# Design review: a nanobody against MqsR

The surface covered by the binder lay across the helices and adjoining loops of MqsR, a bacterial mRNA interferase. It mixed nonpolar side chains with polar and charged ones.

Target sequence: MEKRSPHSKLSVVKALVEAGKVRATHSARLGAAALGLDLSAVLAVVMELTPADFYKSMTTHADHTVWQDVYRPSTQTGDVYLKLTVIDDVLIVSFKEL

Starting nanobody: QVQLQESGGGLVQAGGSLRLSCAASGGTSSIVAMGWFRQAPGKEREFVAASNTVRRTTYYADSVRGRFTISRDNAKNTVYLEMNSLKPEDTAVYYCAATSKPSSDYSVLSAFDFWGQGTQVTVSS

Structure prediction before any mutation:
Amino acid sequence: MEKRSPHSKLSVVKALVEAGKVRATHSARLGAAALGLDLSAVLAVVMELTPADFYKSMTTHADHTVWQDVYRPSTQTGDVYLKLTVIDDVLIVSFKEL
Amino acid sequence: QVQLQESGGGLVQAGGSLRLSCAASGGTSSIVAMGWFRQAPGKEREFVAASNTVRRTTYYADSVRGRFTISRDNAKNTVYLEMNSLKPEDTAVYYCAATSKPSSDYSVLSAFDFWGQGTQVTVSS
């Protein structure tokens, strides 16, 4: 399923990231590394997200109750595809060149 | 550890221009923001300008907006501050700052982990 509004508020996401309650999947870390970015740089992108960067929210194939928010921010490495979800913490699910 | 070296300070007449440089070395791949602060005699260190390294967002103190420009040379790990229309009130020691910690507000001292030794800017009337 998809929707045109974020499932998680950016204010909540940013508060969790600032509190260190954030992690990234292996694929997100690899995608960031391909762009020359470590986790700190990925989190810096997250801290500067705005509603204008939002693209869509979508459910996972495995669980239709779990929503993932997709953002497409511009960075100095180019435009990126950033997917995240909030569980107890922020999980950066994908980070890659758009 | 990250080391910062400022250069370009000096004496200039009011209305003049200066360009400050800050070169970063040692472990620079994790830096997510760089900026400039200044401290006049008898005053607290205050924010001047900052730039996010990944998203090209720039930030300026109201007192310098429109007169100062922050820019970066990513290949050299160097941040610049072009200061135009200088006033005697701009007289201060200018400090370069950098951080590896993502933040929602780069206009505060606590956002930055690494600091240069400072360079003096003196604006005469």

All structures and binding outcomes here were computed from a model of the interface, and none was measured. Residues were numbered sequentially along each chain, not by an antibody scheme. Each design was built on the best one so far, called the reference, and compared with it. The first reference was the starting nanobody, which had no reliable placement on the target.

## 1. R55I/S104G

With R55I/S104G, predicted binding suffered. The swaps removed a positive charge from the binder's CDR2 loop and a hydroxyl from CDR3. Neither this design nor the reference was placed reliably, so contacts could not explain the loss, and neither swap could be blamed alone.

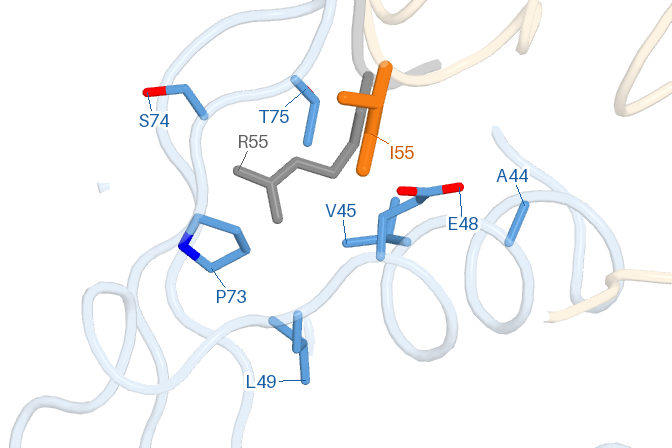
R55I, with the old side chain gray, the new one orange and target residues, including V45, E48 and P73, blue. Dashes in these pictures mark polar contacts in a single prediction; only those that persist from model to model count as bonds in the text.

## 2. R55H

Once R55H was made, the binder was expected to grip the target more loosely than the reference. Again there were no dependable contacts to read. Histidine is shorter than arginine and mostly neutral, so this single swap suggested that reach, charge or both mattered at position 55.

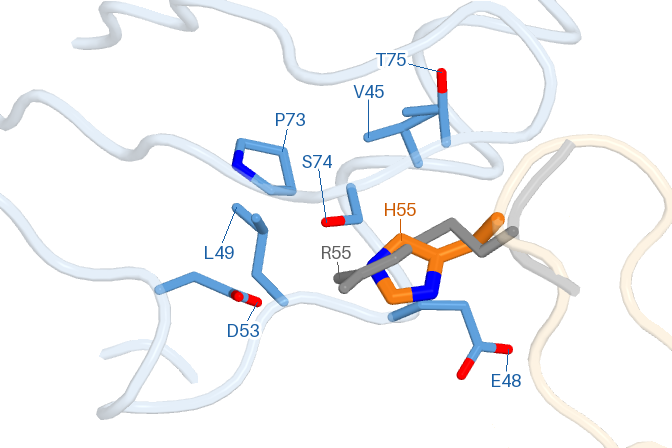
R55H beside target residues including E48, D53 and S74.

## 3. S104R

Carrying S104R, the binder was predicted to attach about as firmly as the reference. A long, charged side chain in place of this CDR3 serine left the binding position just as uncertain. The starting nanobody remained the reference.

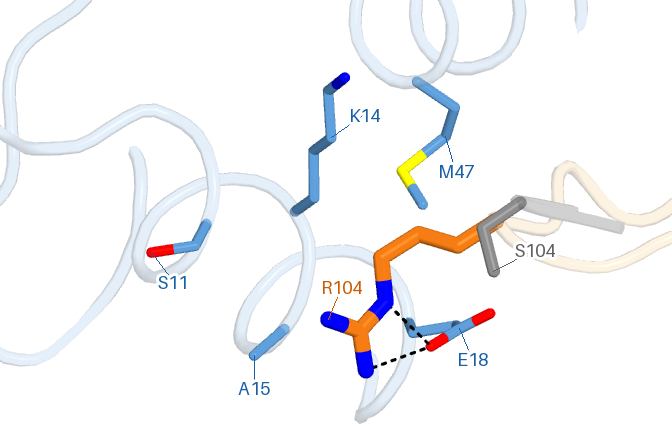
S104R with target residues including K14, E18 and M47.

## 4. T28D

With T28D, computed binding improved, and the swap was carried forward. The nanobody now took up a well-defined position, although D28, in CDR1, made no consistent contact with the target. The contacts therefore left the gain unexplained; an indirect effect on loop shape or charge was possible.

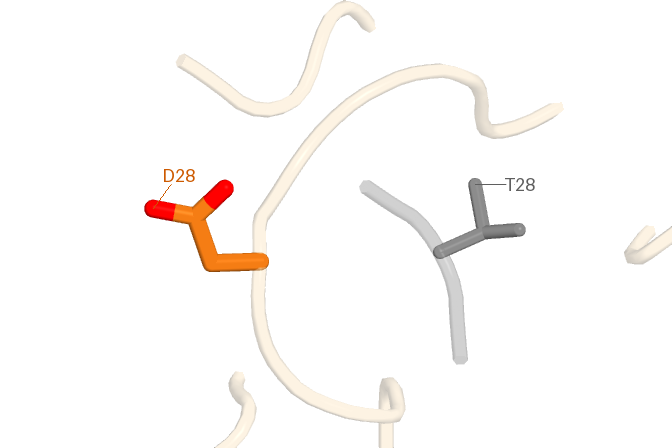
T28D, with the old binder laid onto the new pose and no target residue near enough to draw.

## 5. P102F

Once P102F was made, the modelled grip was far looser than that of the reference. In CDR3, P102 had rested against target L43, A44 and M47, a nonpolar patch on a helix. With phenylalanine, the binder could no longer be placed reliably. The aromatic ring may have been too large, or the loop may have needed proline's constrained backbone.

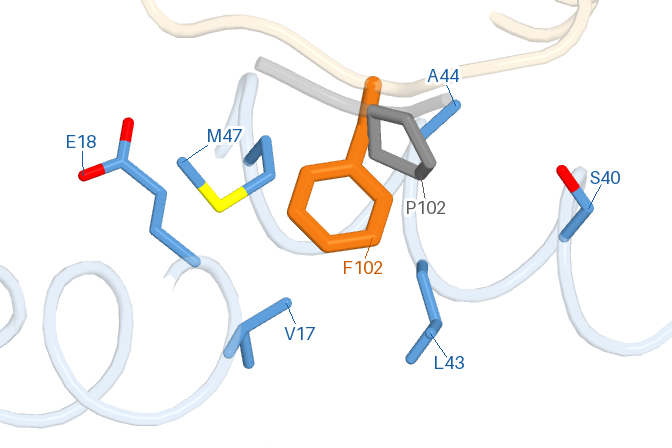
P102F facing target residues including L43, A44 and M47.

## 6. V54T

Carrying V54T, the binder was expected to attach with roughly equal firmness. Both residues at this CDR2 position lay against target A41 and V45 and made a backbone-to-backbone hydrogen bond with target Q76. Threonine has nearly the same branched shape as valine, which probably explained the tolerance. The reference kept valine.

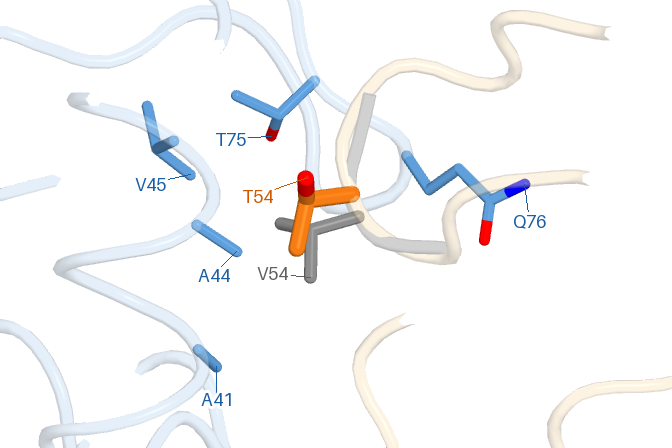
V54T among target residues including A41, V45 and Q76.

## 7. P102L/Y106L

With P102L/Y106L, predicted binding suffered badly. In the reference, P102 sat on the target's nonpolar patch, while Y106, also in CDR3, only grazed target E48. The new design had no dependable pose. The swaps were not separated, but the result echoed P102F and was consistent with hydrophobicity alone being no substitute for proline.

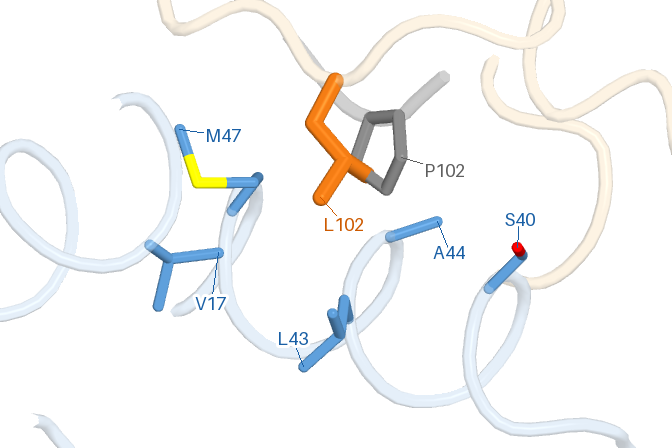
P102L near target residues including S40, L43, A44 and M47.

## 8. V32H

Once V32H was made, the binder was predicted to grip far more loosely. V32, in CDR1, had nestled against target S40 and A44, and the histidine design lost its defined placement. Such small target residues allow a close approach to the helix, which likely left little room for a larger, more polar ring.

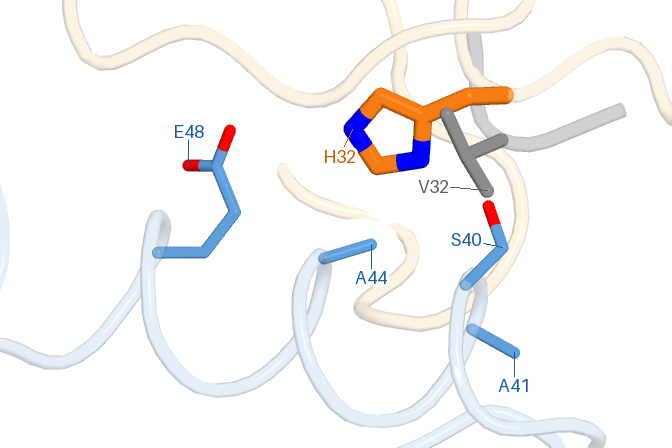
V32H beside target S40, A41, A44 and E48.

## 9. S100Y

Carrying S100Y, the binder was modelled as attaching less firmly. S100, in CDR3, had hydrogen-bonded to target S40 through its backbone, whereas the tyrosine design could not be positioned with confidence. Tyrosine offers the same backbone groups, so crowding or a change in loop shape seemed the likelier cause.

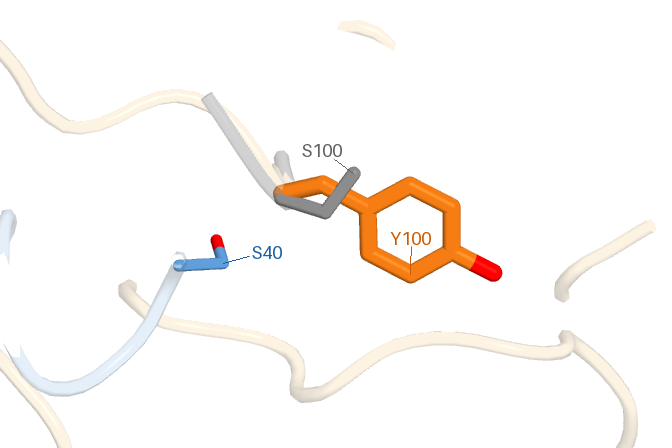
S100Y next to target S40.

## 10. R56G/Y59E

With R56G/Y59E, computed binding was essentially unaffected, and the reference stayed. In CDR2, R56 had leaned on target Q76, which glycine only brushed. Y59 had hydrogen-bonded to target E48, whereas glutamate found no lasting partner. Either those contacts mattered little or the swaps had opposing effects, and this design alone could not tell which.

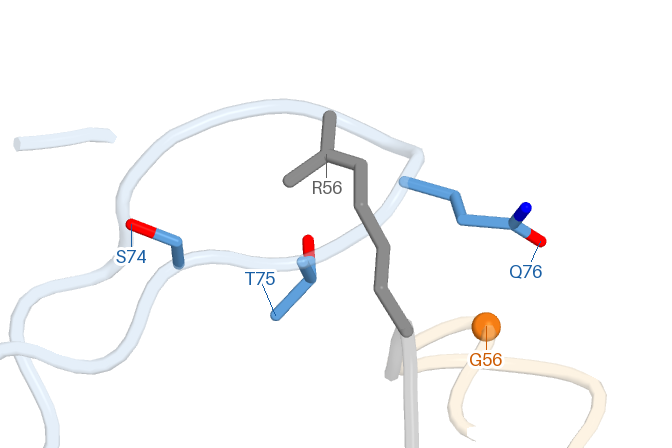
R56G with target S74, T75 and Q76.

## 11. S30R

Once S30R was made, the expected grip was looser than that of the reference. S30, in CDR1, had hydrogen-bonded to target D38 through both backbone and side chain. Arginine might have paired with that acid, but the pose became uncertain. The site appeared to favor a short hydrogen-bond donor over a long, complementary charge.

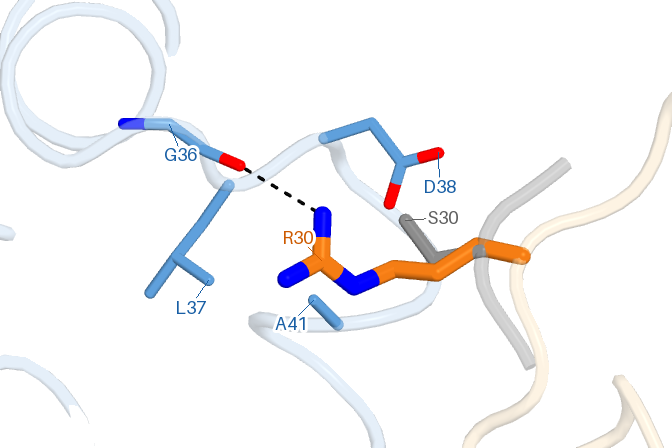
S30R near target G36, L37, D38 and A41.

## 12. R56G

Carrying R56G alone, the binder was predicted to attach more firmly, and T28D/R56G became the reference. Glycine again gave up most of the contact with target Q76, while the binder's V54 shifted its packing from target A41 to A44. Glycine's flexibility may have let CDR2 settle more comfortably.

The comparison with design 10 implied that Y59E had cancelled this gain, plausibly by replacing a hydrogen bond to target E48 with a nearby like charge.

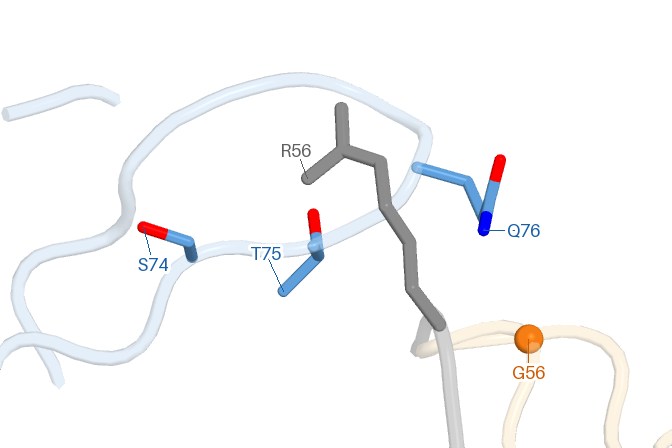
R56G alongside target S74, T75 and Q76.

## 13. S103D

With S103D, modelled binding suffered severely. S103, in CDR3, had formed a hydrogen bond with target E18, and with aspartate no trustworthy pose remained. Repulsion between the new carboxylate and the target's glutamate was the simplest inference.

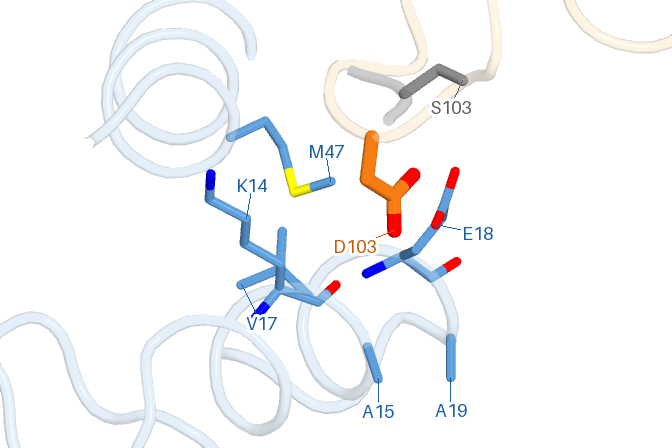
S103D laid onto the earlier design's pose, near target residues including K14, E18 and M47.

## 14. S104R

Once S104R was made, this time on T28D/R56G, the binder was expected to grip about as tightly as the reference. Serine had hydrogen-bonded to target E18 through backbone and side chain. Arginine kept the backbone bond, formed a salt bridge with E18 and lay against target K14, E18 and M47.

The added contacts brought no clear benefit, perhaps because immobilizing and desolvating a long side chain offset them. As in design 3, the swap was not kept.

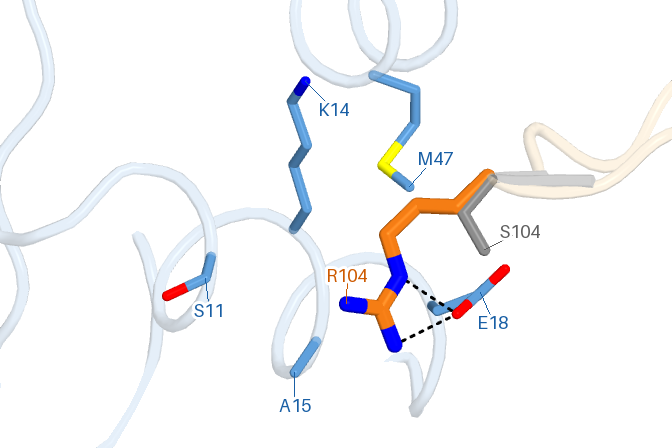
S104R beside target residues including K14, E18 and M47.

## 15. N52S/S103K

Carrying N52S/S103K, the binder was predicted to attach far more firmly, and both swaps entered the reference. In CDR2, serine kept asparagine's hydrogen bond to target E48 without pressing against that residue. In CDR3, lysine replaced a hydrogen bond to target E18 with a salt bridge.

The surrounding interface also adjusted. The binder's V54 traded target A44 for L37 and A41, and its R55 gained packing against target V45. Backbone hydrogen bonds from S100 to target S40 and from S104 to target E18 were lost.

A smaller residue at 52 may have seated CDR2 better, and a favorable charge at 103 would fit the poor prediction for S103D. Neither swap was tested alone, so the credit belonged to the pair.

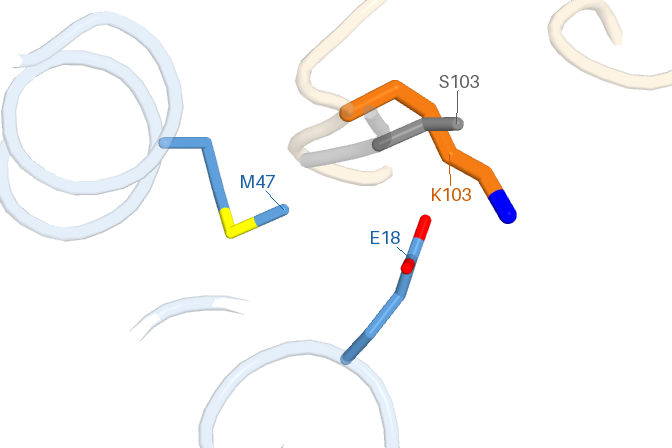
S103K with target E18 and M47.

## 16. T57K

With T57K, predicted binding was little affected, and threonine stayed. This CDR2 residue had hydrogen-bonded to target E48, which lysine merely skimmed, forming no salt bridge. The backbone bond from the binder's R55 to target Q76 also disappeared. Neither bond appeared essential in this setting.

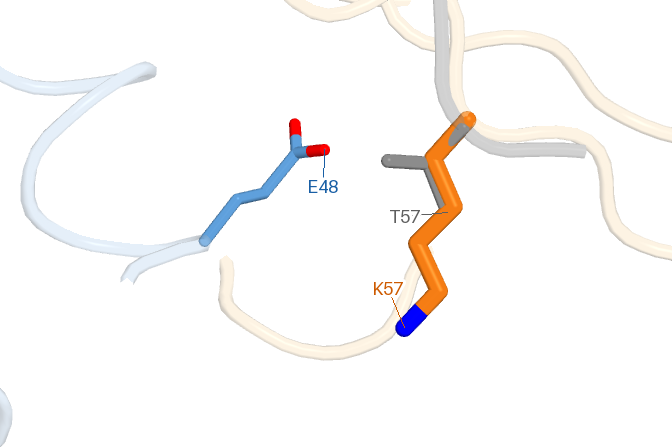
T57K next to target E48.

## 17. S52N/S104T

Once S52N/S104T was made, the computed grip was far looser than that of the reference. Asparagine kept the hydrogen bond to target E48 and pressed against it again. Where S104 had touched only target M47, threonine added packing against K14 and a hydrogen bond to E18.

Much of the rearrangement in design 15 was reversed. The binder's V54 returned from target L37 and A41 to A44, R55 lost target V45, and S100 regained its bond to target S40. K103 was still present and even gained packing against target E18. This pointed to serine at 52 as important for seating CDR2, although a penalty from S104T could not be excluded.

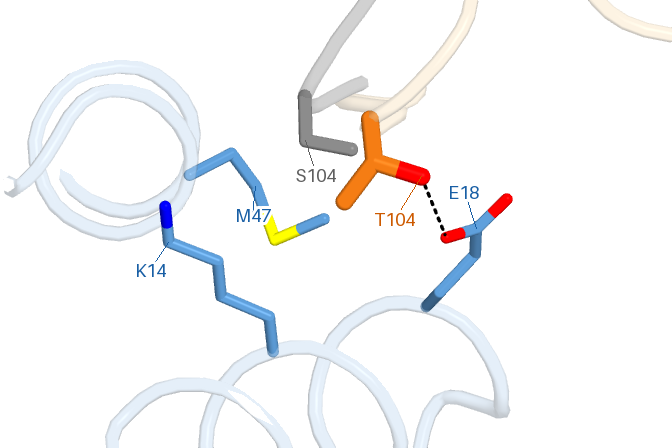
S104T among target K14, E18 and M47.

## 18. S30G/Y106F

Carrying S30G/Y106F, the binder was expected to attach less firmly. Glycine lost the hydrogen bonds from position 30 to target D38 and scarcely reached target S40, from which the binder's V32 and P102 also withdrew. Phenylalanine settled against target E48, where tyrosine had only grazed A44 and E48, and the binder's Y59 gained a hydrogen bond to E48.

Loss of the CDR1 anchor was a plausible cause, in keeping with S30R, but the swaps were not separated. Neither was kept.

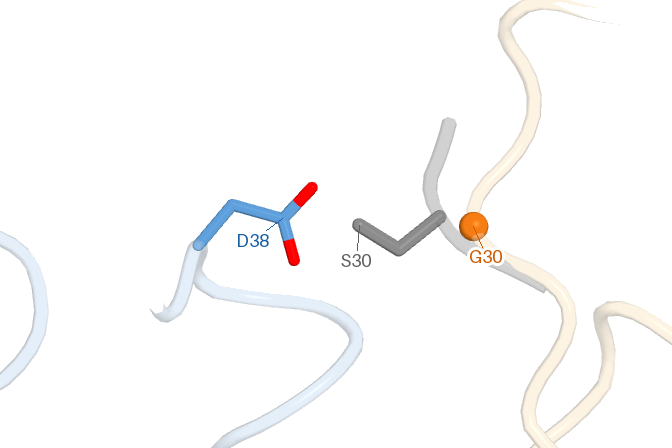
S30G beside target D38.

## The best design

Design 15 was the best overall, carrying T28D/N52S/R56G/S103K. It had a confidently modelled interface and was predicted to bind far better than the starting nanobody.

Final sequence: QVQLQESGGGLVQAGGSLRLSCAASGGDSSIVAMGWFRQAPGKEREFVAASSTVRGTTYYADSVRGRFTISRDNAKNTVYLEMNSLKPEDTAVYYCAATSKPKSDYSVLSAFDFWGQGTQVTVSS

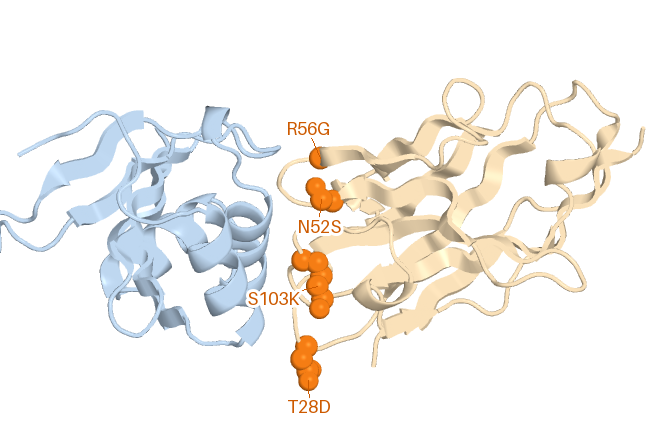
The whole final complex, with the target pale blue, the binder pale orange and the side chains that differ from the start as orange spheres.

## What MqsR wanted from a binder

The predictions favored compact side chains against the target's helical face. The binder's P102 covered target S40, L43, A44 and M47, and V32 met target S40 and A44. V54, where threonine was also tolerated, lay against target L37, A41, V45 and T75 and paired its backbone with Q76.

Around that patch, they favored hydrogen-bond donors and positive charges matched to the target's acids. Short hydroxyl residues served at S30, opposite target D38, and at S52 and the more tolerant T57, opposite target E48. Longer basic residues formed salt bridges, R55 with target D53 and K103 with target E18, although S52 and K103 were supported only as a pair. D28 and G56 each improved predicted binding with little or no direct contact.

The predictions argued against replacing P102, adding bulk at binder positions 30, 32 or 100, and shortening R55 to histidine. They also disfavored an acid at 103 and, by inference, at 59. Extra positive charge at 57 or 104 earned nothing, so charge appeared useful only where the geometry suited it.